Reading a nanobody interface on an acyl-CoA thioesterase, one residue at a time

Near the end of this target's chain, a tryptophan sits in a helix with a lysine just before it and a glycine just after. It offers a broad aromatic surface, and much of the binder gathers around it. The target is an acyl-CoA thioesterase from Bacteroidota, a member of a family of enzymes that split the thioester bond of acyl-CoA. The binder is a nanobody, a single antibody domain of 115 residues. Nothing here is measured: a model predicts the structures, and each effect comes from comparing how that model scores the interfaces.

The target sequence, possibly one domain of the full protein: MVQLSDKIKIRVRFSEVDSLTIVWHGHYLKYFEDAREALLSKYGLAYLEMYDQGYVAPIISAHCEYKLPLTYGDTAVIEAIFLNTEAAKIIIDYTITHGTSGKVVATGRTVQVFLDRVNRQLQLANPDFYTDWKGKWGLDV
The starting nanobody: EVQLVESGGGLVQTGDSLRLSCAASGSLASADMVAWFRQAPGKQRELVARVMKSGSTYYADFAKVRFTISRDTAKQTVYLQMSSLRPEDTAVYYCAVFLNKDLYWGQGTQVTVSS

Here is the predicted structure of the unmutated complex.
Amino acid sequence: MVQLSDKIKIRVRFSEVDSLTIVWHGHYLKYFEDAREALLSKYGLAYLEMYDQGYVAPIISAHCEYKLPLTYGDTAVIEAIFLNTEAAKIIIDYTITHGTSGKVVATGRTVQVFLDRVNRQLQLANPDFYTDWKGKWGLDV
Amino acid sequence: EVQLVESGGGLVQTGDSLRLSCAASGSLASADMVAWFRQAPGKQRELVARVMKSGSTYYADFAKVRFTISRDTAKQTVYLQMSSLRPEDTAVYYCAVFLNKDLYWGQGTQVTVSS
């Protein structure tokens, strides 16, 4: 069984902290996006590849739990893990750990659905390309 | 039914090069994906490198620069050229091919890198 995951490392920029001198909470979603793109590119499910197959996959929910703050100059590791599901969705779990202490800073989840590129119609069953993609990596289909 | 047989593994020293081969009983020209994975004792199987039918390639961070995946469709063989080997590269290496909507795995070949 292959777990589909990837990690990225970031360094907090001066511009990412707010007047409390900690990373403004909205930037965590951007950190999730970077890790998600790395994961999806690694396994060949990047946005452009889905678009070429005739689909777009908008996020319908994003969740972040903030456990410890990050501040200017900190480093962090964001791990994205693909969660396989029977539903026609892309579900990714995230964990952010502090680069020096190793402590969990935040956790989260994003959920995407599939829309037909032309008609923007919600897909209730897995598109063929997604079923094939799961097959490439030995996931349940 | 496609069979994959890996070969070329063995015991080598740090800094050595090694080429793994994966002979396929089916047509690799039709494969949507060819890949190498590895699994060290007590660890999860991890992707080393893969090539999609489109030609799109991916290498894990530990494999970038040092490893090259390729295929020879005339010989129905997938290769992994490994250079500058390190003890951390010690693992069983598995070939994988996605062909005709099915995923096929080889039995694996052991690579052991001594210091």
């Amino acid at each position: 069984m292959v777990q589909l995951s990837d990690k990225i490392k970031i360094r907090v920029r001066f511009s990412e902290v707010d007047s409390l001198t900690i990373v403004w909470h909205g930037h965590y979603l951007k950190y999730f996006e970077d890790a998600r793109e790395a994961l999806l590119s690694k396994y060949g499910l990047a946005y452009l590849e889905m678009y070429d197959q005739g689909y777009v996959a908008p996020i319908i929910s994003a969740h972040c739990e903030y456990k410890l703050p990050l501040t200017y100059g900190d480093t962090a590791v964001i791990e994205a893990i693909f969660l396989n599901t029977e539903a026609a969705k892309i579900i990714i779990d995230y964990t952010i750990t502090h680069g020096t202490s190793g402590k969990v800073v935040a956790t989260g989840r994003t959920v995407q659905v599939f829309l037909d590129r032309v008609n923007r119609q919600l897909q209730l069953a897995n598109p063929d390309f997604y079923t094939d993609w799961k097959g490439k990596w030995g996931l349940d289909v | 039914e496609v069979q994959l047989v890996e070969s070329g593994g063995g015991l080598v020293q740090t800094g050595d090069s090694l080429r793994l081969s994966c002979a396929a009983s089916g047509s690799l020209a039709s494969a949507d994906m060819v890949a190498w994975f590895r699994q060290a004792p007590g660890k999860q199987r991890e992707l080393v490198a893969r090539v999609m039918k489109s030609g799109s390639t991916y290498y894990a961070d530990f494999a970038k620069v040092r490893f090259t995946i390729s295929r020879d469709t005339a010989k129905q063989t997938v290769y992994l050229q490994m250079s500058s080997l390190r003890p951390e590269d010690t693992a069983v290496y598995y070939c994988a091919v996605f062909l005709n909507k099915d995923l096929y795995w080889g039995q694996g070949t052991q690579v052991t890198v001594s210091s």

Numbering simply runs along each chain, without antibody numbering gaps. The tryptophan is the target's W137, and its neighbor is K136. A second patch, S41, K42 and Y43, lies on another helix, and D132 adds a negative charge near K136. On the binder, M33 in CDR1 rests on K136 and W137. R50 in CDR2 hydrogen-bonds to the backbone of S41 and K42 and lies against W137, while Y58, also in CDR2, covers K42. In CDR3, F98 sits on G135 and K136, K101 forms a salt bridge with D132, and L103 touches K136. Framework residues join in: F37 contacts V2 and W137, L47 contacts K42, Y43 and W137, and W105 contacts V2. This is the first baseline.

Trial 1 is the mutation Y58N, in CDR2. It underperforms the baseline in silico by a wide margin. The tyrosine lies against the target's K42; with asparagine, the model settles on no pose it trusts, so the new contacts are unknown. A plausible reason is that asparagine is too small and lacks the aromatic ring that covers the lysine. The baseline stays.

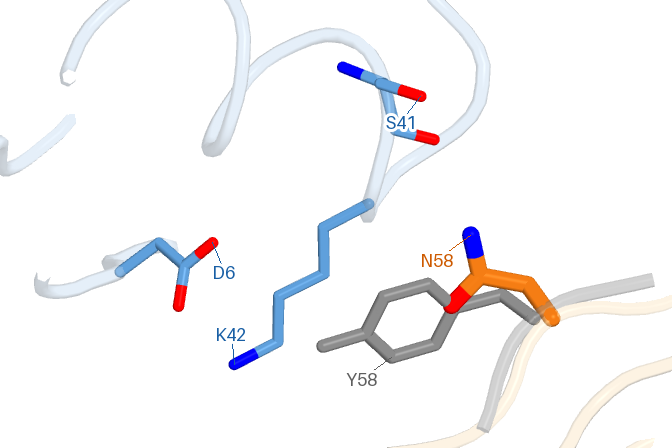
Y58N, with the old binder side chain in gray, the new one in orange and target residues D6, S41 and K42 in blue. Here and below, any dashes link polar atoms that lie close in one sampled model; the text follows the consensus of the predictions, so the two can differ.

Trial 2 is the mutation L103R, in CDR3. Computed binding goes down sharply. The leucine packs against the target's K136, and no reliable placement is predicted for the arginine. Charge probably matters: arginine brings a positive group to a spot already occupied by a lysine. The baseline is unchanged.

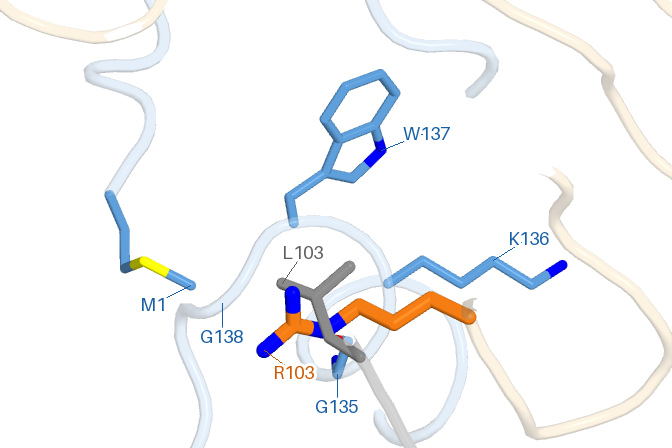
L103R, drawn with target residues M1, G135, K136, W137 and G138.

Trial 3 is the mutation D32T, in CDR1. It comes out far behind in the prediction. D32 makes only slight contact with the target's K136, and the threonine version has no dependable pose. Threonine removes a negative charge near a lysine, which may contribute, but so light a contact doesn't explain so large a drop. The baseline holds.

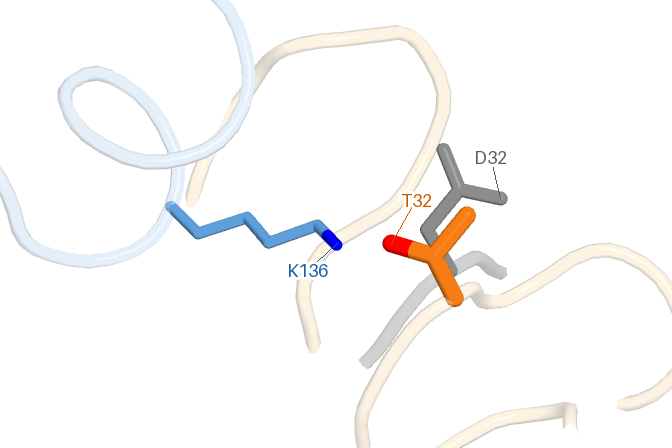
D32T, drawn with target residue K136.

Trial 4 is the mutation M33W, also in CDR1. It underperforms heavily in silico. The methionine nestles against both K136 and W137 of the target, and with tryptophan the model loses confidence in where the binder sits. The likely trouble is size: a rigid double ring replaces a slim, flexible chain. The baseline keeps M33.

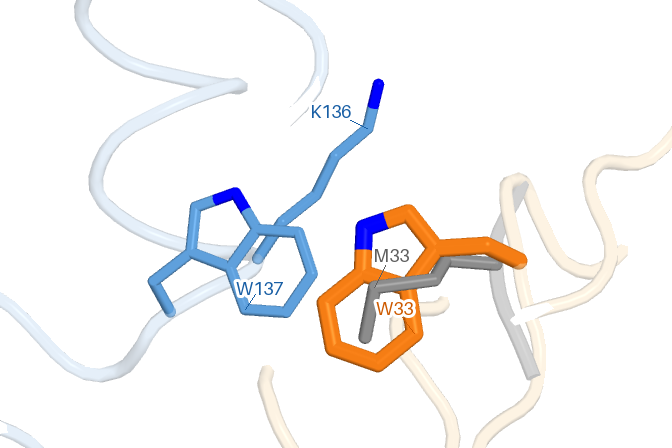
M33W, with the variant laid onto the earlier pose and target residues K136 and W137 drawn.

Trial 5 returns to CDR2 with the mutation Y58I. Again computed binding goes down by a large amount. The contact at stake is Y58 against the target's K42, and the isoleucine version yields no trustworthy pose. Isoleucine is greasy but not aromatic, so the comparison with asparagine suggests that the ring itself matters here, not just hydrophobic character. The baseline stays as it was.

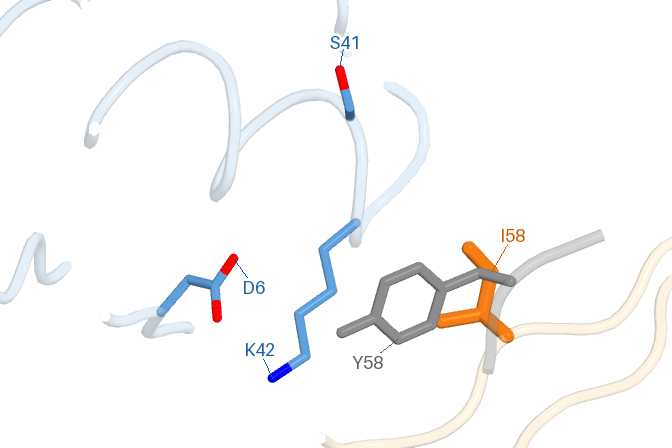
Y58I, drawn with target residues D6, S41 and K42.

Trial 6 is the mutation L103D, in CDR3. It comes out level with the baseline in the prediction. The leucine's contact with the target's K136 gives way to a salt bridge between D103 and the target's K42, and the binder adopts a different pose. Opposite charges can explain the new pairing, which seems to make up for the lost packing. With no gain, the baseline is kept.

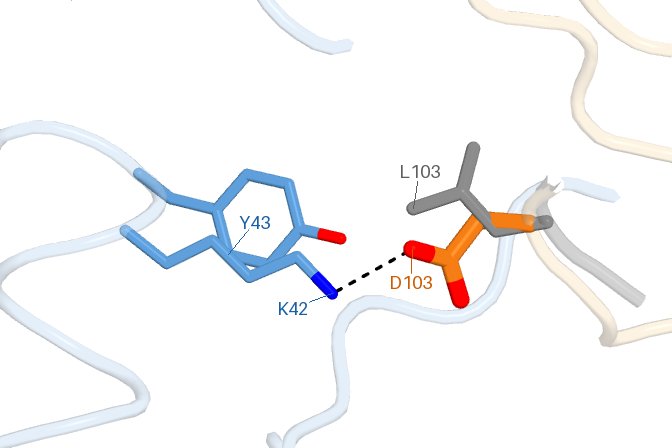
L103D, with the old binder laid onto the new pose and target residues K42 and Y43 drawn.

Trial 7 is the mutation F98Y, in CDR3. It outperforms the baseline in silico, a plain gain. The phenylalanine packs on the target's G135 and K136; the tyrosine keeps both contacts, reaches D132 as well and hydrogen-bonds to it. The two side chains differ by one hydroxyl, so that polar group is the likely source of the gain. There is a blemish: the binder's D32 now lies close to D132, negative beside negative. F98Y is carried forward, and the baseline now has Y98.

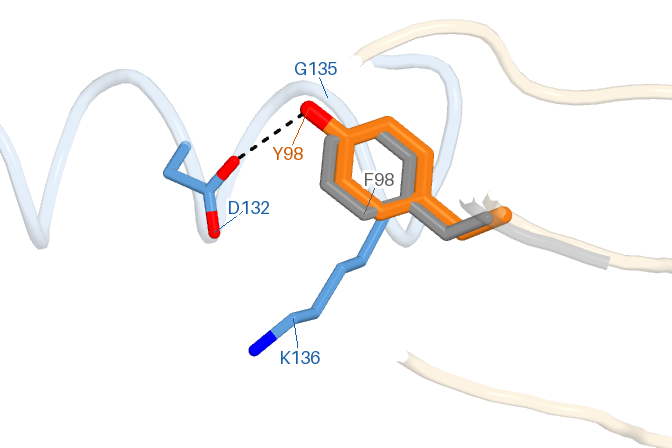
F98Y, drawn with target residues D132, G135 and K136.

Trial 8 tests the same position with the mutation Y98Q. It falls far behind the new baseline in the prediction. Y98 hydrogen-bonds to the target's D132 and packs on D132, G135 and K136; for glutamine, no pose is convincing. Glutamine is polar but has no ring to spread over these residues, which may be what is missing. Y98 remains.

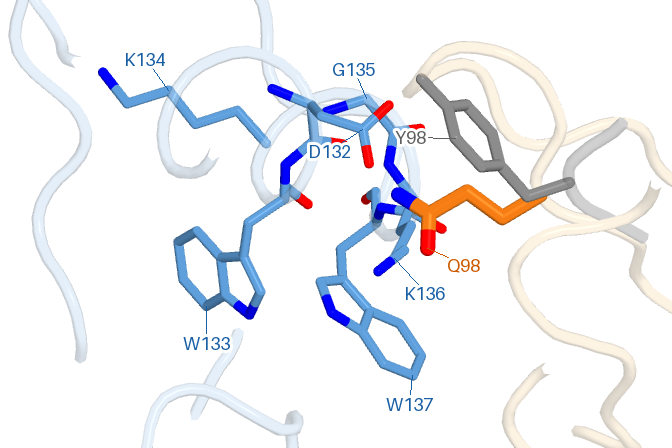
Y98Q, with the variant laid onto the earlier pose and target residues from D132 to W137 drawn.

Trial 9 is the mutation Y98R. Computed binding drops steeply. On paper, arginine could pair with the target's D132, yet the model offers no pose it stands behind. The same tyrosine contacts are at risk, and one likely cost is a positive charge placed next to K136. The baseline is unchanged.

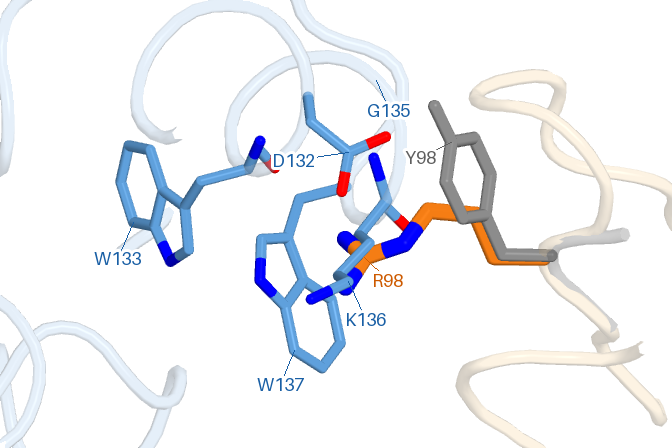
Y98R, with the variant laid onto the earlier pose and target residues D132, W133, G135, K136 and W137 drawn.

Trial 10 goes back to CDR2 with the mutation Y58W. It comes out ahead in the prediction, again by a plain margin. The listed contact is the same before and after: the aromatic side chain at 58 lies on the target's K42. A larger aromatic surface over the lysine is a reasonable explanation, though the contact list alone does not show it. Y58W is carried forward, so the baseline now has both Y98 and W58.

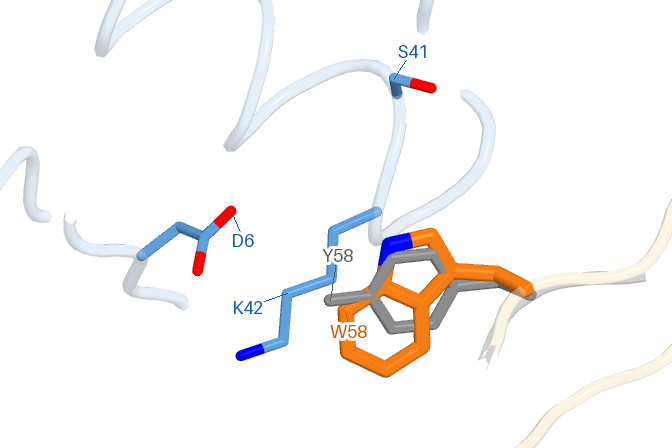
Y58W, drawn with target residues D6, S41 and K42.

Trial 11 is the mutation L103I, in CDR3. It underperforms by a wide margin in silico. L103 packs on the target's K136, and the isoleucine version has no reliable pose. The two side chains are equally greasy and equal in size, differing only in where they branch, so the contacts give no clear reason for so large a loss. L103 stays.

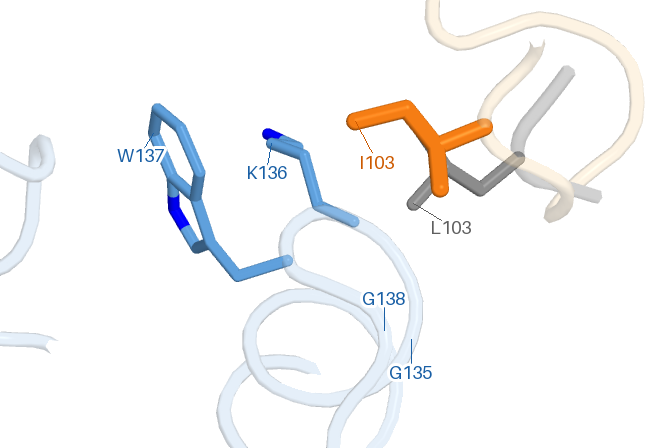
L103I, drawn with target residues G135, K136, W137 and G138.

Trial 12 is the mutation R50H, in CDR2. Computed binding goes down, plainly but less drastically than in the steepest losses. R50 hydrogen-bonds to the backbone of the target's S41 and K42 and packs on W137. H50 keeps the packing and the bond to K42 but loses the one to S41. Histidine is shorter, which probably costs it that second bond. The baseline keeps its arginine.

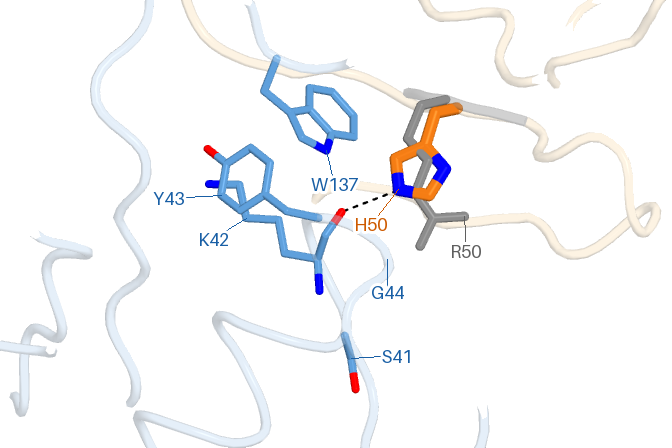
R50H, drawn with target residues S41, K42, Y43, G44 and W137.

Trial 13 is the mutation Y98L, in CDR3. It falls far behind the baseline in the prediction. Leucine cannot make the side-chain hydrogen bond that tyrosine makes to the target's D132, and it has no ring to lay over G135 and K136. The model finds no pose worth trusting, so this reading is only an inference. Y98 stays.

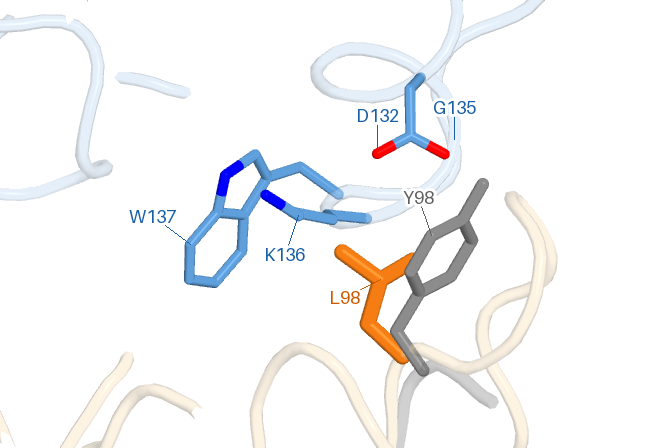
Y98L, with the variant laid onto the earlier pose and target residues D132, G135, K136 and W137 drawn.

Trial 14 repeats the mutation Y98R, this time with W58 in the baseline. It again underperforms by a large margin in silico, and again without a confident placement. Tyrosine's contacts with D132, G135 and K136 are what is at stake, and crowding positive charge near K136 remains the likely problem. The wider aromatic at 58 does not rescue it.

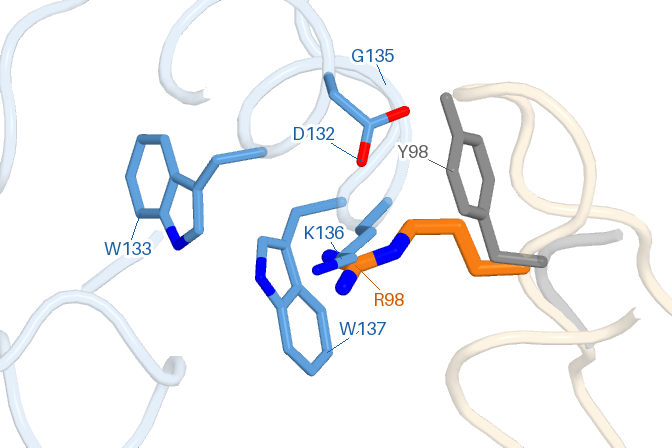
Y98R on the baseline carrying W58, with target residues D132, W133, G135, K136 and W137 drawn.

Trial 15 is the mutation Y98N. Computed binding goes down sharply, but here there are contacts to read. N98 hydrogen-bonds to the backbone of the target's G135 and still touches K136, yet its contact with D132 is gone. Nearby, the binder's L103 shifts from K136 to W137, and D32 no longer crowds D132. Relieving that like-charge pair does not compensate; the shorter, ringless side chain probably gives up too much. The baseline stands.

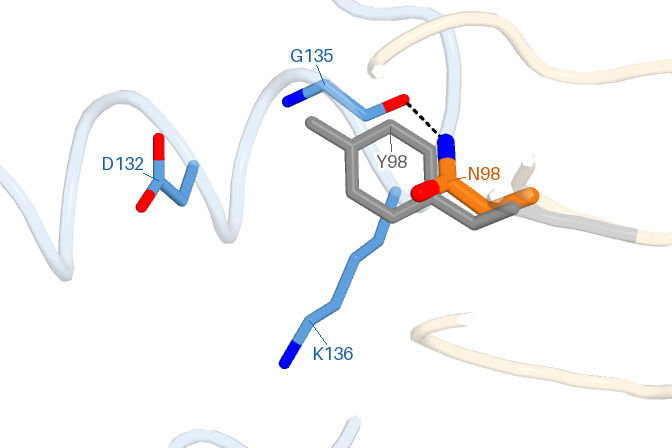
Y98N, drawn with target residues D132, G135 and K136.

The overall best is therefore the starting nanobody with two mutations, F98Y and Y58W. Together they put it far ahead of the start in the prediction, with a confident interface. The K101 salt bridge to D132 is absent from its listed contacts, although K101 itself is unchanged.

The final nanobody: EVQLVESGGGLVQTGDSLRLSCAASGSLASADMVAWFRQAPGKQRELVARVMKSGSTWYADFAKVRFTISRDTAKQTVYLQMSSLRPEDTAVYYCAVYLNKDLYWGQGTQVTVSS

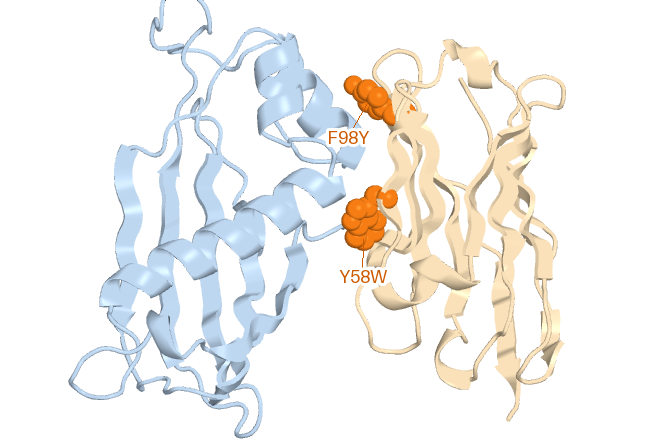
The whole final complex, target in pale blue and binder in pale orange, with the side chains that differ from the start as orange spheres.

So what does this target want from a binder? The predictions favor an aromatic side chain at 58, over K42: tryptophan comes out ahead of tyrosine, while asparagine and isoleucine fall far behind. At 98 they favor tyrosine, which combines a ring for G135 and K136 with a hydroxyl for D132. Phenylalanine is the milder step down; glutamine, arginine, leucine and asparagine all lose heavily. At 50, arginine is preferred for its reach to the backbone of S41 and K42, with histidine a partial substitute. At 33, methionine suits the space beside K136 and W137 better than bulky tryptophan. At 32, aspartate beats threonine, though its contacts don't fully say why. Position 103 is less settled: leucine is the safe choice, aspartate matches it only in a different pose and on the original background, and arginine and isoleucine do poorly. The broad advice is to lay aromatic surface over the lysines, answer D132 with a hydroxyl, and avoid adding positive charge beside K136. Whether any of these nanobodies really binds remains unknown.